# A helical minibinder against a streptococcal sensor kinase

The target is a sensor histidine kinase from Streptococcus suis, possibly a single domain of it. The site is a largely helical surface with hydrophobic patches bordered by charged side chains.

Target sequence: MKEEALKQEFANFLHDNILQDINALIQLSRLDNPSVSVKIIEERLEYLNTFVRERMNQYSPQLLKGLSLYDNYRMMLKAFEKRYPKTDISLHFYSAKNIVIYPPYDFLIYRWLRELVNNAYKYSNAQTVTVKLARDGRELSLSVMDNGYYQKLKPFKHGHGLLVLEEQVKSVGGTITFEQADSNGLRVDIKLMMEGEKAIENFINR

Starting binder: SEELFKAAKKLFELLKNGGSPEDILETVEEVIKELEKGPPIERLAAEVHREVAEESDDARFVGKYVLQSVINVAKKAR

The 78-residue binder initially sets helices 3 and 4 against target P103, P104, F107 and L108, while helices 1 and 4 meet target I200. Residues numbered above 100 are always the target's, and lower numbers are the binder's unless stated otherwise.

All structures here are models, and every verdict on binding is computed from them rather than measured. Each trial mutates the parent, the best design so far.

## The flanks and center of the site

Trial 1 combines E55L in helix 3 with K76F in the loop after helix 4, and predicted affinity rises. E55 only grazes target Q62, whereas L55 packs against target L63. F76 trades the lysine's contacts with E195 and the V172 backbone for packing on F203 and R206. The pose shifts, bringing A8 and F12 onto F203 too. Added hydrophobic burial may explain the gain, though neither mutation is tested alone here. Both carry forward.

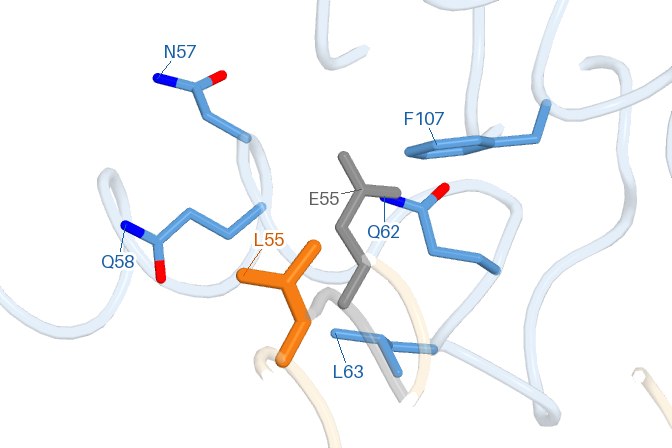
E55L near target Q62 and L63, with the old side chain gray, the new one orange and target residues blue. Dashes in these pictures mark polar contacts in a single prediction; only those that persist from model to model count as bonds in the text.

Trial 2 makes F12G in helix 1 and V48F in helix 3, for a predicted gain. F48 keeps the valine's contacts with P104, F107 and L108 and extends to R111, plausibly filling that surface better. G12 gives up packing on F203, but in the shifted pose K9 hydrogen-bonds to the F203 backbone and K16 rests on I204. This variant becomes the parent.

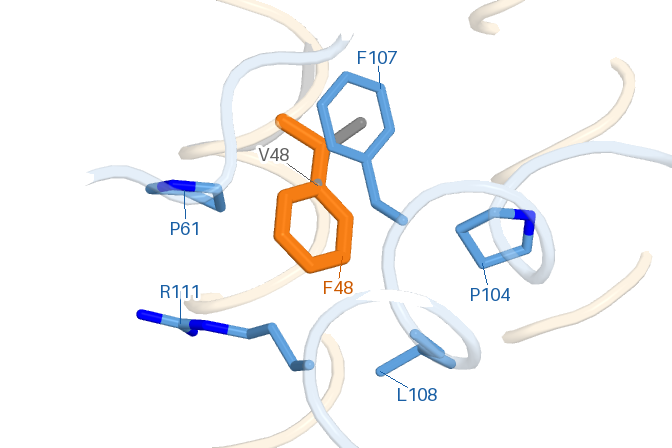
V48F among target P104, F107, L108 and R111, with the old binder laid onto the new pose.

## The target-facing sides of helices 3 and 4

Trial 3, K16E in helix 1 with I41D in helix 3, is predicted to bind far worse and yields no reliable pose. In the parent, K16 lies against I204, and I41 against L108, Q168, S171 and V172. Burying a carboxylate in place of that isoleucine is probably costly, although the charge reversal at 16 may contribute.

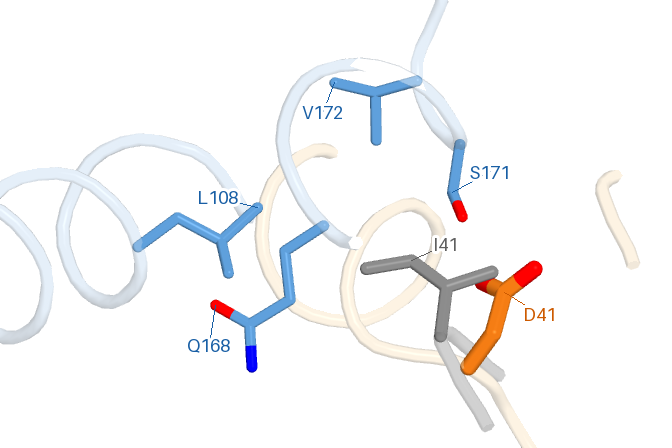
I41D on the parent's pose, near target L108, Q168, S171 and V172.

Trial 4 pairs K64S and S69N in helix 4, and computed binding drops sharply. The complex cannot be modeled with confidence. K64 merely brushes I200, but S69 fits against P103 and P104, where a larger polar side chain may lack room.

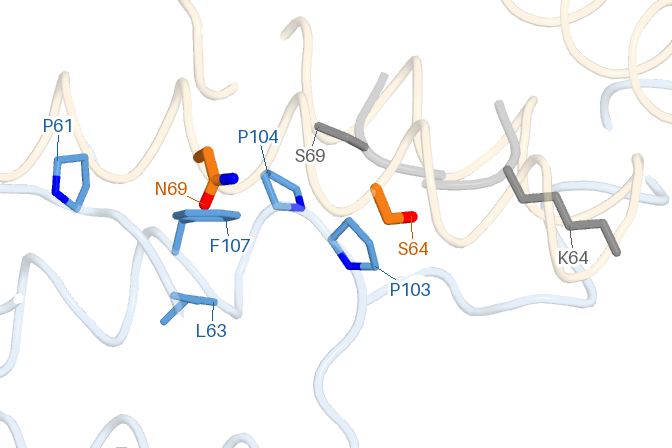
S69N and K64S on the parent's pose, with target P103, P104 and F107.

Trial 5, L44M in helix 3, is disfavored by the calculation. M44 packs on L108 and Q168, which the leucine only skims, but I41 loses its hold on those same residues. The longer side chain seems to displace its neighbor rather than add to the interface.

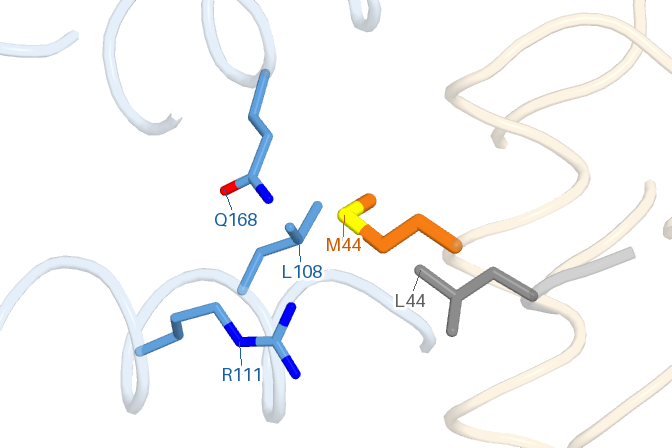
L44M beside target L108, R111 and Q168.

Trial 6, E54L in helix 3, brings a large predicted loss. Neither side chain makes steady contact with the target, although I41 again comes away from L108 and Q168. The local contacts do not explain the result.

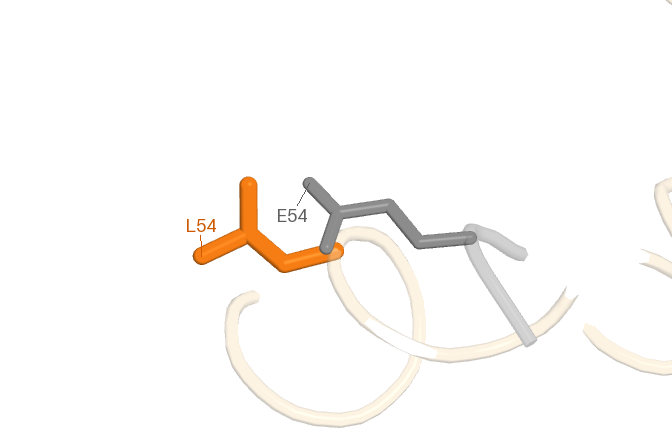
E54L, with no target residue close enough to draw.

In trial 7, E51N in helix 3, predicted affinity falls steeply and no dependable pose emerges. E51 packs on F107 in the parent and forms a salt bridge with R111 in the starting design. Asparagine is shorter, uncharged and less suited to a helix, any of which could matter.

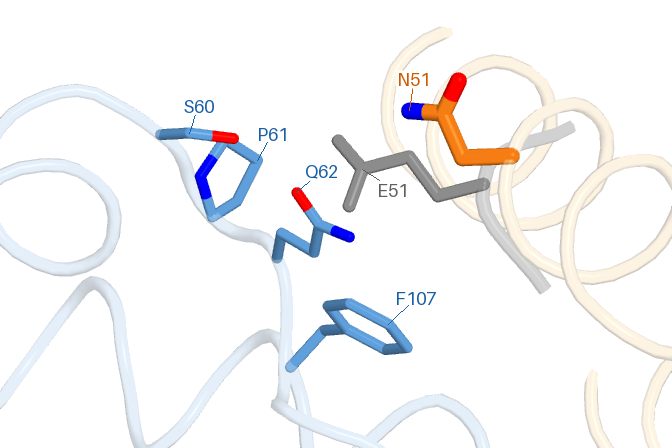
E51N on the parent's pose, near target S60, P61, Q62 and F107.

## Helix 4 and the contacts on either side

Trial 8 combines the loop mutation D57Q with N72T in helix 4 and is strongly disfavored by the calculation. Position 57 has no steady target contact in either form. N72 hydrogen-bonds to the backbones of P103 and E195, whereas T72 only packs nearby. The pose moves, taking I41 and F48 off L108 and V52 off F107. Losing the amide's anchoring bonds is a likely cause.

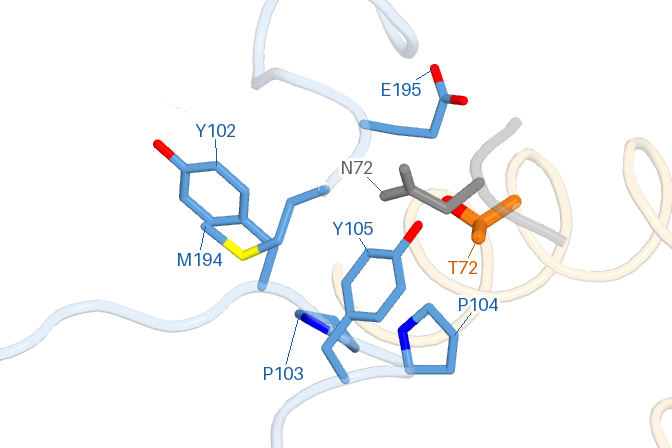
N72T among target P103, P104, Y105 and E195.

Trial 9 makes F5R in helix 1 and E47D in helix 3, and computed binding goes far down, leaving the binder's placement uncertain. In the parent, F5 packs on F203 and E47 forms a salt bridge with R111. Arginine may cover the aromatic ring poorly, and aspartate may fall short of R111, but the two effects cannot be separated.

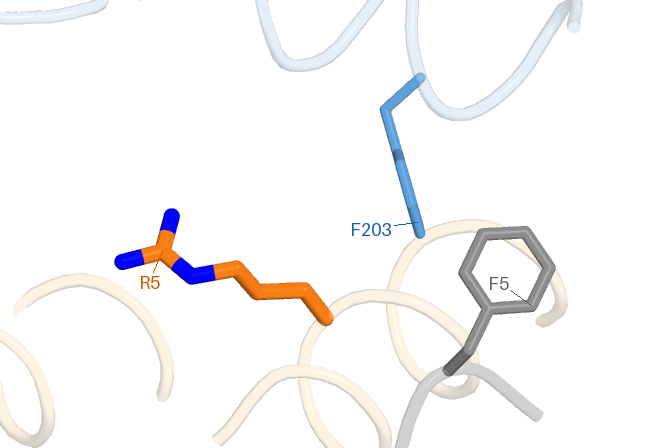
F5R on the parent's pose, beside target F203.

Trial 10, F48V with Q68D in helix 4, is predicted to bind much worse. V48 no longer reaches R111. Q68 packs on Y102, P103, G196 and I200 and hydrogen-bonds to the E195 and G196 backbones, while D68 just grazes P103 in a shifted pose. Aspartate is shorter and lacks the amide's hydrogen-bond donor, so it probably cannot span this gap.

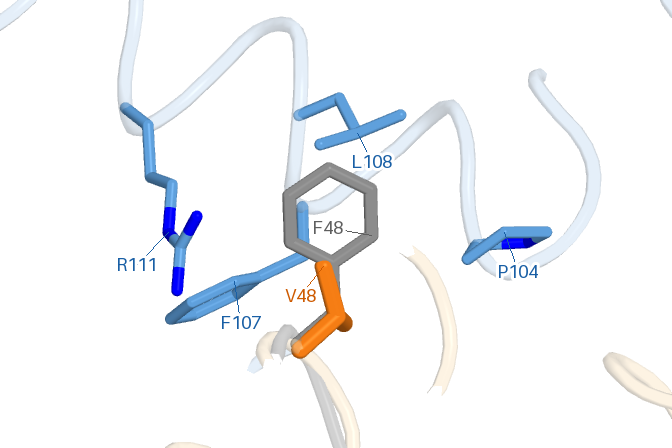
F48V near target P104, F107, L108 and R111, with the old binder laid onto the new pose.

Trial 11, L55E, restores the starting residue and is favored by the calculation. In the current pose L55 offers only a backbone hydrogen bond to target K65, whereas E55 packs on and hydrogen-bonds to target Q62. A polar partner appears to suit this loop. The result hints that K76F drove the gain in trial 1, though the pose has since changed. E55 is kept in the new parent.

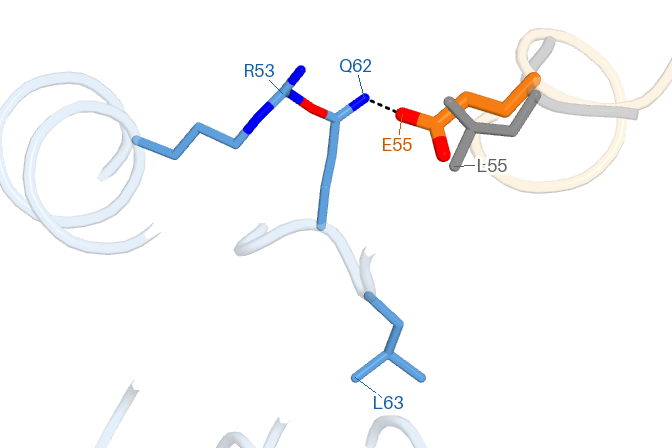
L55E near target R53, Q62 and L63.

Trial 12 makes K9R and G12F in helix 1, and predicted affinity falls a long way. R9 still packs on F203 but lacks the lysine's hydrogen bonds to the F203 and R206 backbones. F12 gains I200 and I204, yet the pose shifts, K16 leaves I204, and I41 leaves L108 and S171. The missing bonds, the added bulk or both could be responsible.

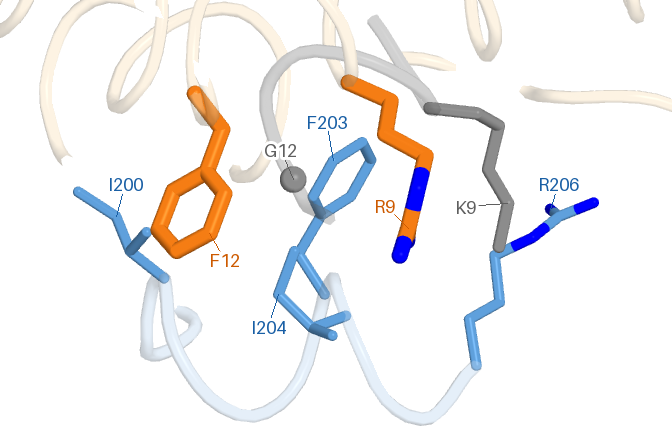
K9R and G12F beside target I200, F203, I204 and R206.

Trial 13 pairs the loop mutation S56Q with Q68V, giving a large predicted loss and no trustworthy pose. S56 hardly meets target K65, so position 68 is the likelier cause. Like aspartate, valine has neither glutamine's reach nor a side-chain donor for the E195 backbone. Neither substitution at 68 is tested alone, however.

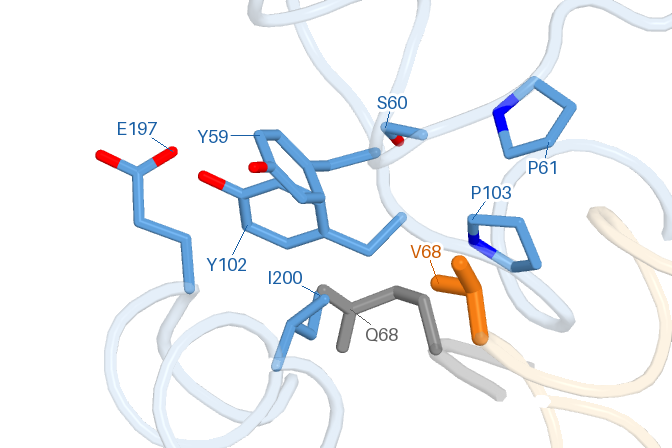
Q68V on the parent's pose, near target Y102, P103, E197 and I200.

## The patches around target I200 and F107

Trial 14, I71M in helix 4, leaves computed binding essentially unchanged. Methionine keeps the packing on A199, I200 and F203 but drops E195, while K9 and Q68 pick up hydrogen bonds to the target backbone. Either hydrophobic shape seems to fit, and the parent retains I71.

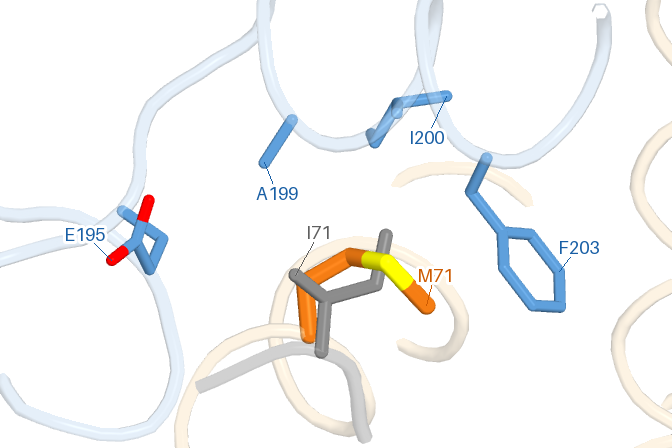
I71M against target E195, A199, I200 and F203.

Trial 15, F48V alone, is predicted to bind worse. Valine touches P104, F107 and L108 but misses the ring's contact with R111. As the pose adjusts, E51 pairs with R111, but I41 loses L108 and S171, and Y65 loses F107. This single mutation shows that the calculation prefers phenylalanine here, perhaps because its bulk also positions neighboring contacts.

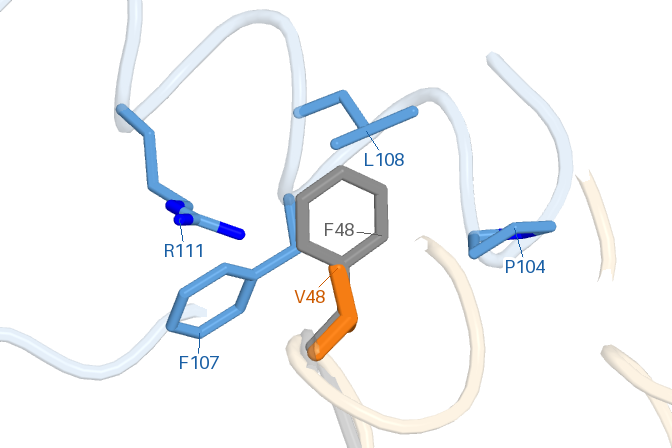
F48V beside target P104, F107, L108 and R111, with the old binder laid onto the new pose.

With L67Y in helix 4, trial 16 sends computed binding sharply down. L67 nestles against I200, F203 and I204, whereas Y67 makes no steady target contact. The binder shifts, and K9 and K16 lose their contacts with F203 and I204. The larger, hydroxyl-bearing ring probably does not fit this hydrophobic patch.

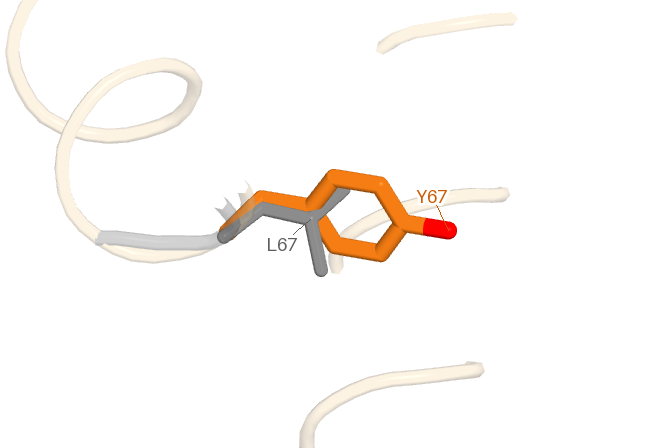
L67Y with the old binder laid onto the new pose, and no target residue close enough to draw.

## What the target wants from a binder

The best design comes from trial 11 and differs from the start by F12G, V48F and K76F. It is predicted to bind far better, with a confidently modeled interface.

Final binder: SEELFKAAKKLGELLKNGGSPEDILETVEEVIKELEKGPPIERLAAEFHREVAEESDDARFVGKYVLQSVINVAKFAR

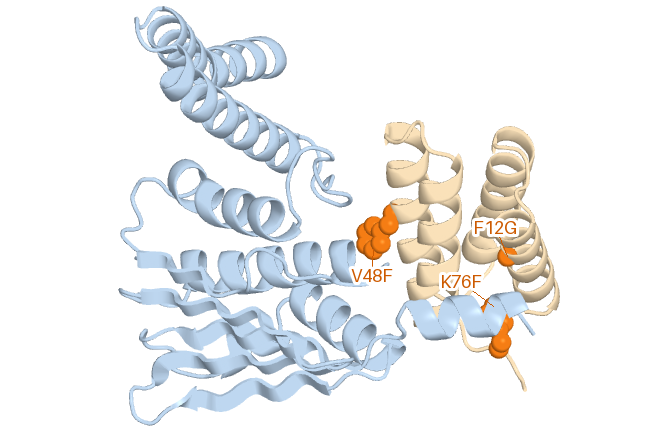
The final complex, with the target pale blue, the binder pale orange and side chains that differ from the start as orange spheres.

The predictions favor hydrophobic cover on two patches. Around target F107 and L108, that means phenylalanine at binder position 48, flanked by I41 and V52, with leucine preferred to methionine at 44. Around target I200, F203 and I204, it means leucine at 67 and isoleucine or methionine at 71, with F5 and F76 packing on F203.

Polar side chains with the right reach complete the modeled interface. Binder Q68, N72 and K9 hydrogen-bond to the target backbone, Y65 bonds to target D106, and glutamates at 51 and 55 engage the loop around target Q62.

The calculation most directly disfavors valine at 48, tyrosine at 67, asparagine at 51 and leucine at 54, even though 54 makes no steady contact. Paired mutations also suggest avoiding charge at 5 and 41, shorter side chains at 47, 68 and 72, and extra bulk at 9, 12 and 69, although their individual effects remain unresolved.